# Swapping side chains on a minibinder for Halovenus dUTP pyrophosphatase

The target is dUTP pyrophosphatase from Halovenus: MFKSGQFVADHLGELRETQVQPNGVDLTVDAVFEQTEPGRIGRDGKTVGERRELAPEDGYYSLPSGGYIVRYGEQITIPADHIGFLYPRSSLLRNSCMLDTAVWDAGYEGRGEGLLEVFHEIDIERGARIAQLVFADAAHVDSYDGSYQGENL

The starting binder is: HLSDAQLQRIAERISEMAWAVYQQSQGDEDEDPMSYEEVQELLFEFFARKYGLDDDEAARLRAALAAL

Computed backbone of the complex, before any changes:
């Protein structure tokens, strides 16, 4: 069962009232990136391709169809014995867009990032609510302690 | 071409996402509410495009969704 939106909100930075929903917190767009170089994933190592931060024009990102990385504006802490899930707001789906995200483990702290899939061009205002973060109980899960701790703080 | 097992897994993912997005849309004052069927159809179309499903695969995916 999802935790209350207030419970989620207690683990995030400053929020607007409209972001706190009954079962989660709406996340906003802080930055959009486009990958400019290929990445490489092998059995023993990996490289992430170079990326470029896109500049909004008049407060909007004008995005042709393609794949983008979105950084959310909220600082997120996943408390012990919980995991985080992210779902797109319906307005993205209505506009032929999807957000894909990993499950966020207990102990994660940072601004999250997600893959934004754009099937038909869209304008997204910086600071718009595009996703909802929810927490679920995850008893017996070790705290996150990886290289991504504090990412994008 | 995708196997029946792969299409079943896609159907299960669509069903899980559709319920979450549907519930979210019902309580949000900034969004017009969507029916569960409307959300499911948007997700179906999205994944059909993502995986390049042909007509037979799309029909099999719809059948898998209907069986859930």
């Amino acid at each position: 069962m999802f935790k209350s939106g207030q419970f989620v909100a207690d683990h995030l930075g400053e929020l607007r009232e409209t972001q706190v929903q009954p079962n989660g917190v709406d996340l906003t767009v802080d930055a959009v990136f486009e990958q400019t170089e290929p990445g490489r994933i092998g059995r023993d190592g990996k490289t992430v391709g170079e990326r470029r931060e896109l500049a909004p024009e008049d407060g909007y990102y004008s995005l042709p169809s393609g794949g983008y990385i979105v950084r959310y504006g909220e600082q997120i802490t996943i408390p012990a014995d919980h995991i985080g899930f992210l779902y797109p707001r319906s307005s993205l789906l209505r506009n032929s867009c999807m957000l894909d995200t990993a499950v966020w483990d207990a102990g994660y702290e940072g601004r999250g990032e997600g893959l934004l899939e754009v099937f038909h061009e869209i304008d997204i205002e910086r600071g718009a609510r595009i996703a909802q973060l929810v927490f679920a109980d995850a008893a017996h899960v070790d705290s996150y302690d990886g290289s991504y701790q504090g990412e994008n703080l | 071409h995708l196997s029946d097992a792969q299409l079943q897994r896609i159907a299960e993912r669509i069903s899980e996402m559709a319920w979450a997005v549907y519930q979210q849309s019902q309580g949000d004052e900034d969004e017009d509410p969507m029916s569960y069927e409307e959300v499911q159809e948007l997700l179906f179309e999205f994944f059909a495009r993502k995986y390049g499903l042909d007509d037979d695969e799309a029909a099999r995916l719809r059948a898998a969704l209907a069986a859930l």

All structures and outcomes below are a structural model's predictions, plausible but unchecked by experiment.

## Helix 1 and the connecting loop

The first design pairs Q23Y with M34I, which is predicted to benefit binding. Binder Q23 has no steady partner, whereas the tyrosine lies against the target's F2 and N23 and hydrogen-bonds to N23 through a backbone contact. In the binder's loop, I34 touches the target's S90 and R94 just as methionine does. Neither swap can take sole credit, and both enter the baseline, the best design so far.

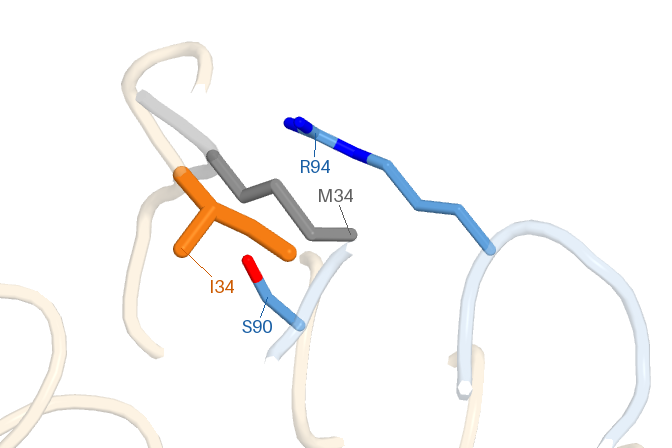
M34I beside the target's S90 and R94, with the old side chain gray, the new one orange and target residues blue. The close-ups each come from a single predicted structure, whose polar contacts are dashed; the text follows the consensus of the predictions, so the two can differ.

## Helix 2 near the target's L93

Against the baseline, L42I likely ties on binding. Both side chains rest against the target's L93 and R94, so this spot seems to accept either shape of hydrophobic residue. The baseline keeps L42.

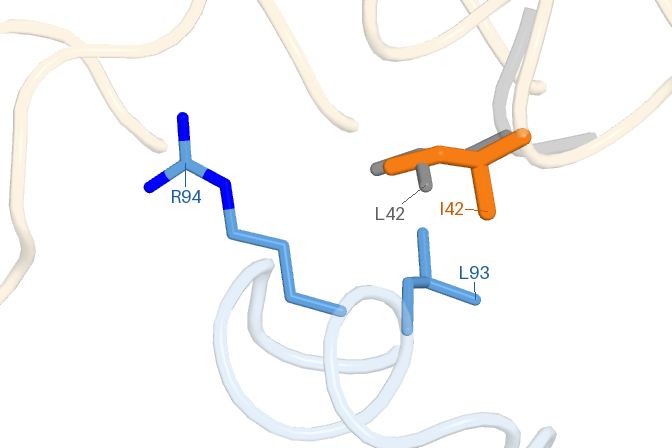
L42I with the target's L93 and R94.

## Contacts with the target's N23 and R89

A binder with Y23L and E31N is predicted to be comparable to the baseline. L23 only grazes the target's N23 and loses F2. Binder E31 has a salt bridge to the target's R89 and hydrogen bonds to S91, while the shorter N31 manages only hydrogen bonding to R89. These losses don't explain a tie, and one swap could be masking the other. Neither is kept.

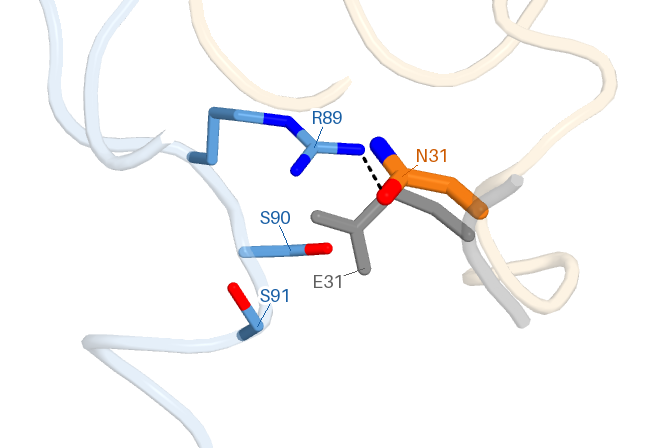
E31N with the target's R89, S90 and S91.

## Helix 2 along the target's M98 and F119

Once F47Y is introduced, the modelled interaction stays about as strong. Binder F47 has no consistent contact here and tyrosine only brushes the target's M98, so the added hydroxyl seems to have little to do. F47 stays.

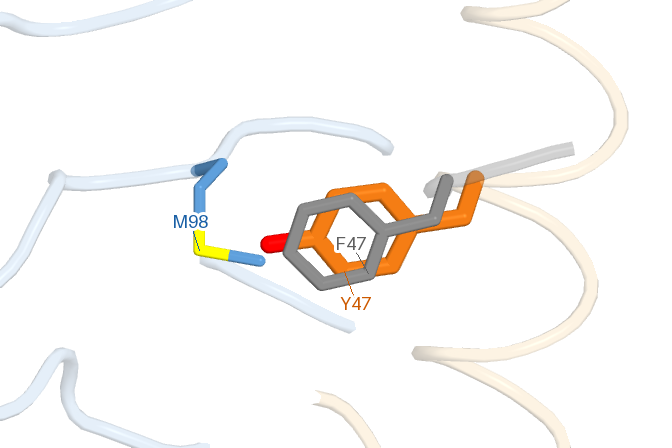
F47Y near the target's M98.

Swap in R49K and the binder is expected to bind much like the baseline. Lysine still leans on the target's F119 but loses arginine's hydrogen bond to that residue's backbone, suggesting the bond is dispensable. R49 is retained.

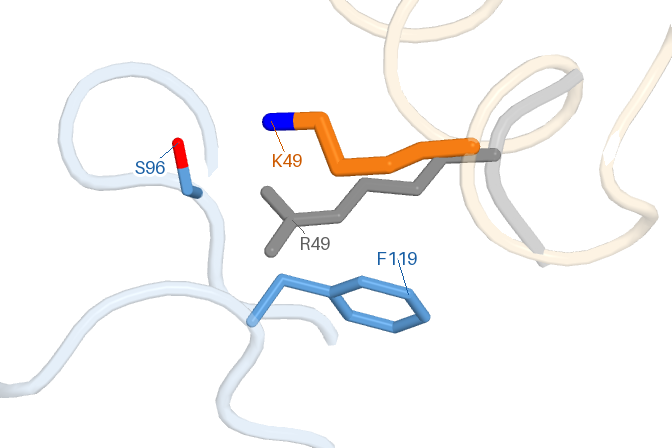
R49K with the target's S96 and F119.

For predicted binding, F46Y is neutral. The ring still sits against the target's M98, E117 and F119, and gains a hydrogen bond to E117, while binder R49 loses its bond to F119. Water competes for polar groups, so a new hydrogen bond need not bring a net gain. The swap is dropped.

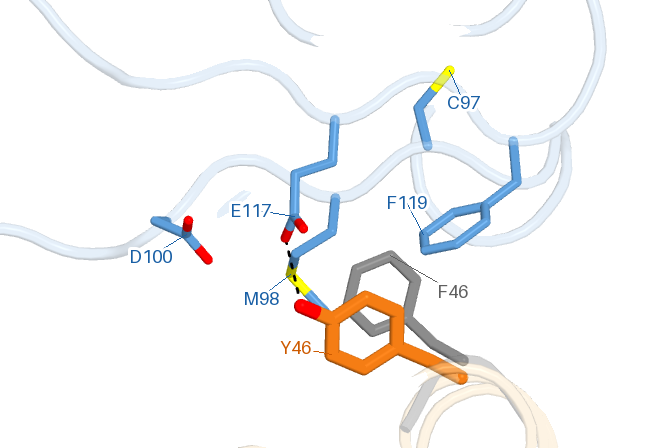
F46Y among the target's C97, M98, D100, E117 and F119.

## The end of helix 1

Q26E likely ties with the baseline on binding. Binder Q26 only skims the target's P22 and N23, and glutamate finds no steady partner, so the position is probably too peripheral for this charge to matter. Q26 stays.

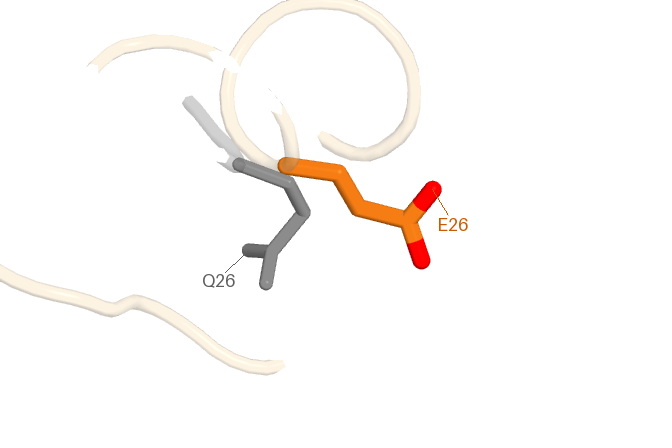
Q26E, with no target residue close enough to be drawn.

The design with Q24L is a stronger predicted binder than the baseline. Leucine keeps glutamine's contacts with the target's Y87, Q132 and V134 and adds F2. That patch is largely aromatic and aliphatic, so it plausibly suits a hydrocarbon better than an amide. Binder V21 also meets the target's S90, although Y23 loses its backbone hydrogen bond. L24 joins the baseline.

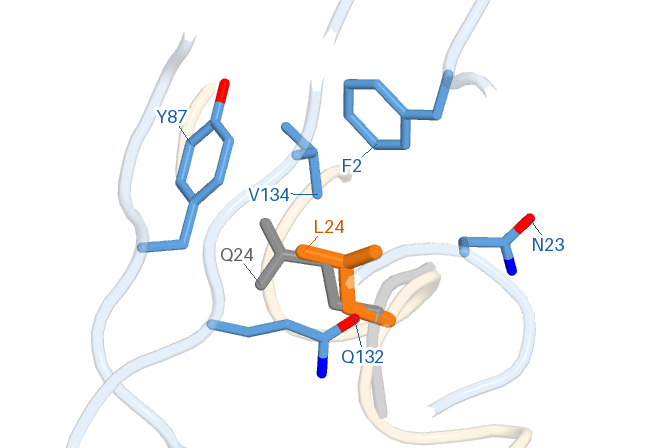
Q24L among the target's F2, N23, Y87, Q132 and V134.

## Helix 1 and the loop, from the target's Y87 to R129

Once A20R and E31L are introduced, the modelled interaction weakens. Binder R20 adds the target's F2 to alanine's contact with Y87. L31 touches the target's S91 and R94 but cannot form glutamate's R89 salt bridge or S91 hydrogen bonds, and binder D30 now pairs with R89. Losing that polar network is a plausible cause, though the bulky arginine could contribute. Both swaps are discarded.

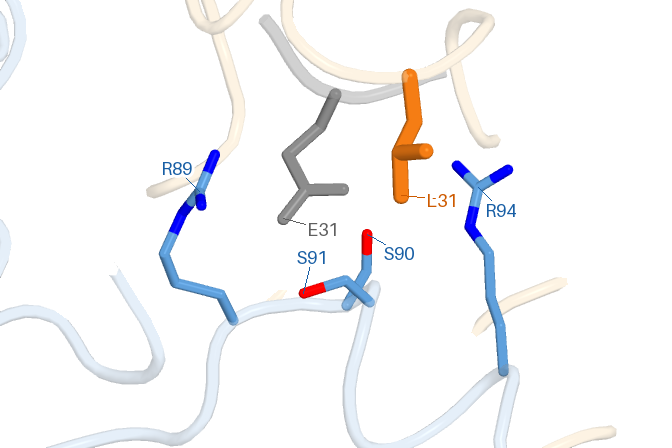
E31L with the target's R89, S90, S91 and R94.

Swap in L24N and you get a weaker predicted binder. Asparagine retains the target's Q132 but loses F2, Y87 and V134. Along with the glutamine comparison, this suggests the site needs both reach and a nonpolar surface. L24 stays.

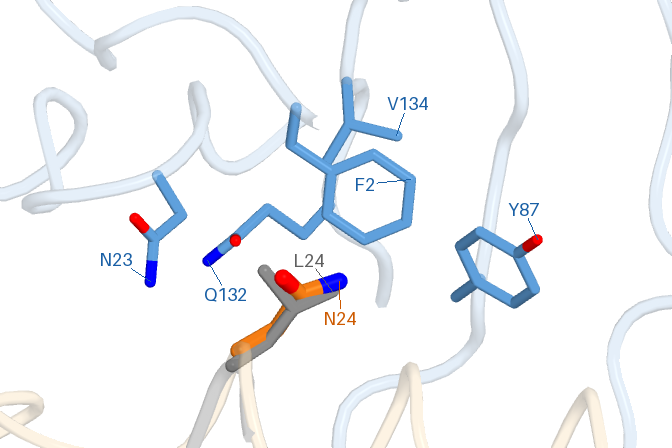
L24N among the target's F2, N23, Y87, Q132 and V134.

For binding to the target, G27Q is computed to be beneficial. Glycine has no side chain and hardly reaches the target's Q21 and P22, while glutamine lies against P22 and hydrogen-bonds to N23. Binder Y23 also bonds to that asparagine, and binder E38 gains a salt bridge to the target's R94. The extra reach probably helps, as may glutamine's greater preference for helices. Q27 is carried forward.

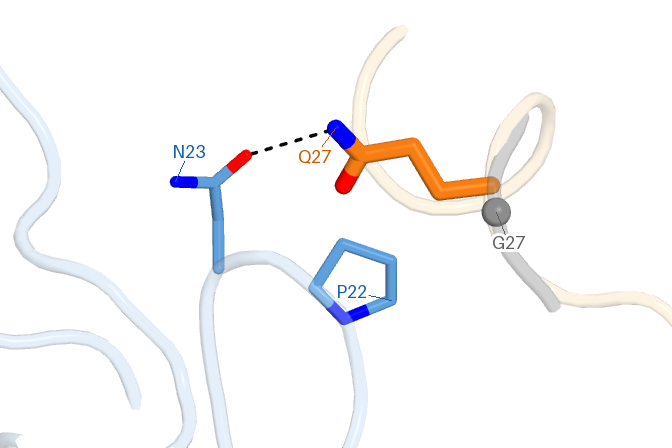
G27Q beside the target's P22 and N23.

## The loop facing the target's arginines

Against the baseline, D30L likely loses on binding. Leucine still touches the target's R129 but cannot replace aspartate's salt bridge, which suggests that contact alone is not enough beside this positive charge. D30 stays.

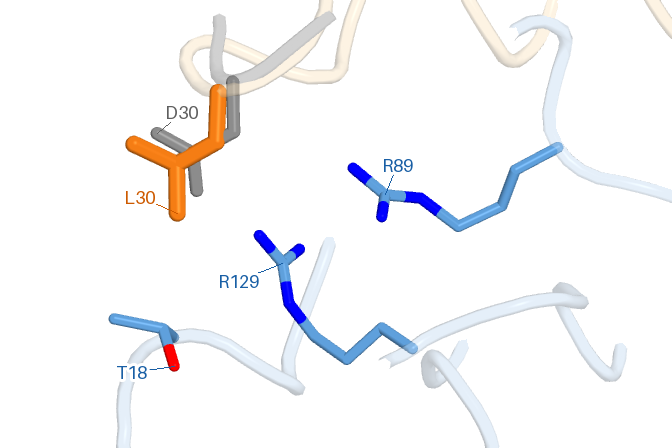
D30L with the target's T18, R89 and R129.

A binder with D28L and D30E is predicted to be far weaker than the baseline. In the baseline, binder D28 pairs with the target's R89 and binder D30 with R129. The model cannot place the variant reliably, so there are no new contacts to interpret. Leucine removes a charge and glutamate lengthens an acid, but the blame can't be apportioned. Neither is adopted.

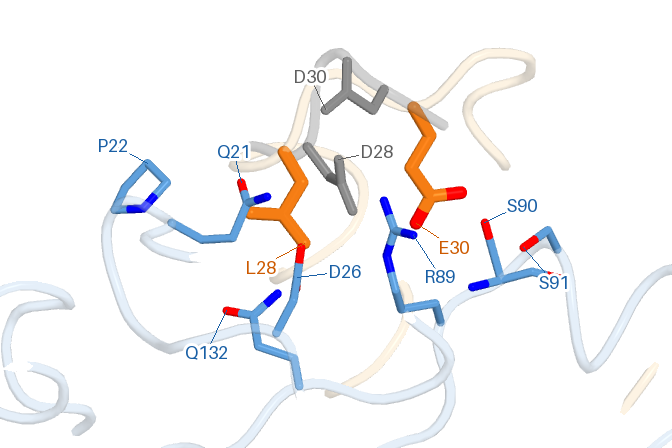
D28L and D30E laid onto the earlier design's pose, with the target's Q21, P22, D26, R89, S90, S91 and Q132.

Once I34S is introduced, the modelled interaction weakens sharply. Serine hydrogen-bonds to the target's R94 but gives up isoleucine's snug fit against S90 and R94. The backbones of binder D32 and P33 also lose their hydrogen bonds to R94, so a bulky nonpolar residue may be what holds this loop in position. I34 stays.

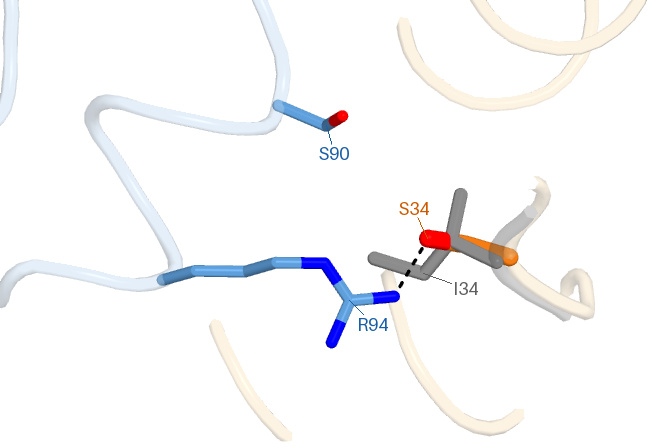
I34S beside the target's S90 and R94.

Swap in D28Q and predicted binding ends up about level with the baseline. Aspartate forms a salt bridge with the target's R89 but sits near the target's negatively charged D26. Glutamine hydrogen-bonds to both and touches Q21, while binder D30 picks up a bridge to R89. Lost attraction and relieved repulsion may roughly cancel. The baseline keeps D28.

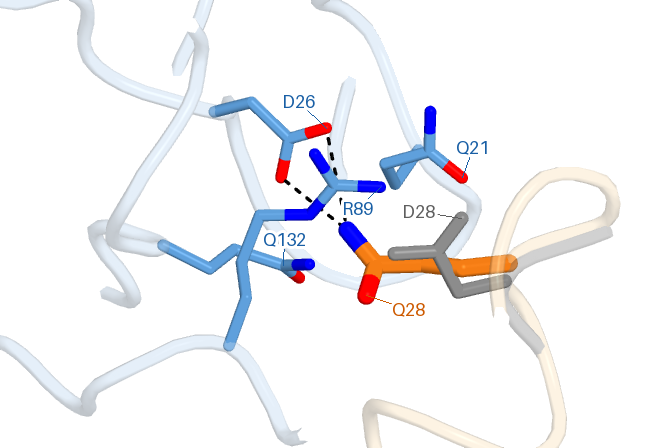
D28Q with the target's Q21, D26, R89 and Q132.

For predicted binding, I34N is severely detrimental. Asparagine loses the target's S90 and only just reaches R94, and binder P33 again loses its backbone bond to R94. Since it is larger than serine yet also fares badly, nonpolar character probably matters as well as size. The swap is rejected.

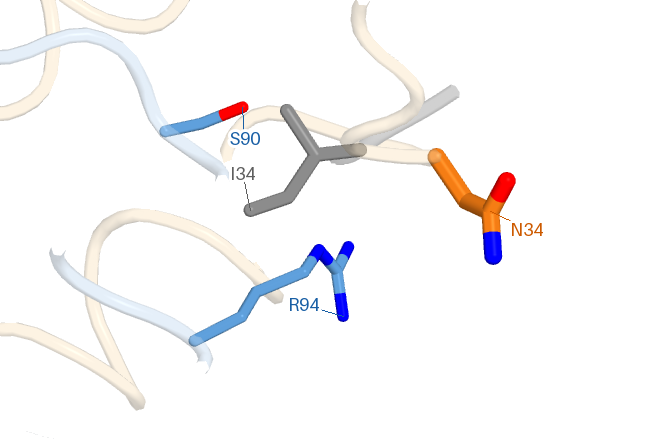
I34N beside the target's S90 and R94.

E31Q likely loses to the baseline on binding. Glutamine still touches the target's R89 and hydrogen-bonds to S90 and S91, but the salt bridge is gone. That points to a useful role for the charge, although the earlier tie with E31N and Y23L shows that its loss is not costly in every context. E31 stays.

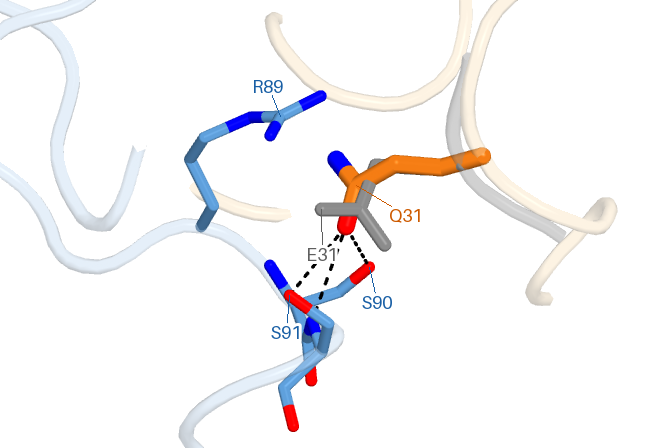
E31Q with the target's R89, S90 and S91.

## The helices around the target's S90 to M98

With F46L, the design is expected to bind more strongly than the baseline. Leucine keeps the target's M98 and F119, leaves E117, and gains L93 and S96. Binder F47 now reaches the target's M98 as binder M17 loses it, and binder V21 meets the target's S90. The smaller, branched side chain may let the helices settle better than either aromatic ring does. L46 enters the baseline.

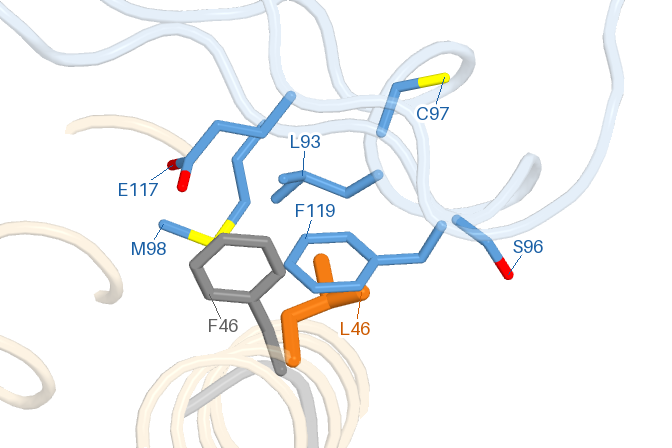
F46L among the target's L93, S96, C97, M98, E117 and F119.

Once S25T is introduced, the modelled binding is essentially unaltered. Threonine's extra methyl turns a glancing contact with the target's S90 into a firmer one, and binder E16 meets the target's Y87, but these additions appear too minor to matter. S25 stays.

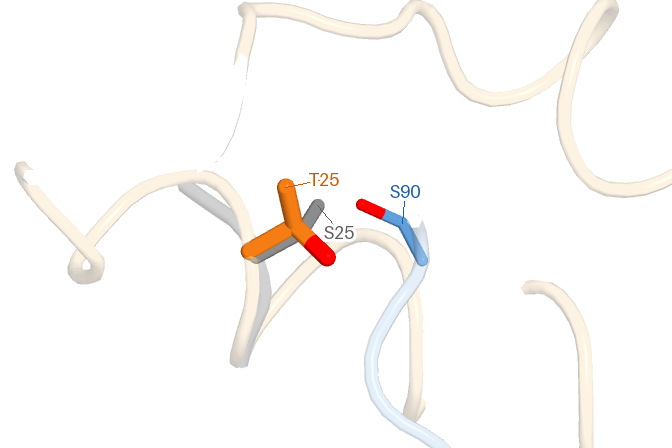
S25T beside the target's S90.

## What this target wants from a binder

The best design carries Q23Y, Q24L, G27Q, M34I and F46L. It has a confidently modelled interface and is predicted to bind far better than the start.

Its sequence is: HLSDAQLQRIAERISEMAWAVYYLSQQDEDEDPISYEEVQELLFELFARKYGLDDDEAARLRAALAAL

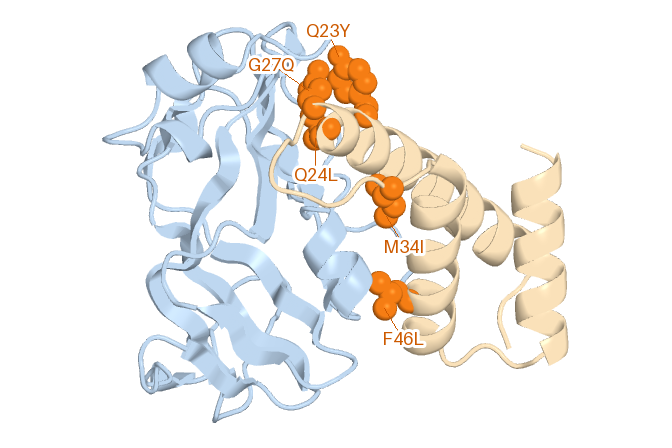
The final complex, with the target pale blue, the binder pale orange and side chains that differ from the start as orange spheres.

On helix 1, the predictions favor leucine at binder position 24 over a polar amide, covering the target's F2, Y87 and V134. They favor glutamine over glycine at 27, reaching the target's P22 and N23. Binder Y23 contacts this region too, but its own contribution is never isolated.

In the loop, they favor a bulky hydrophobic residue at binder position 34, against the target's S90 and R94, and acids at 30 and 31, facing the target's R129 and R89. Position 28, which also neighbours the target's D26, accepts aspartate or glutamine.

On helix 2, they favor leucine over an aromatic ring at binder position 46, among the target's L93, M98 and F119. Binder K50 forms salt bridges with the target's D100 and E117 but is untested. Conservative swaps at binder positions 25, 26, 42, 47 and 49 make little predicted difference.

The main things to avoid, by these predictions, are small polar residues at 34, asparagine at 24, removing the charge at 30 or 31 alone, and the pairs D28L with D30E and A20R with E31L.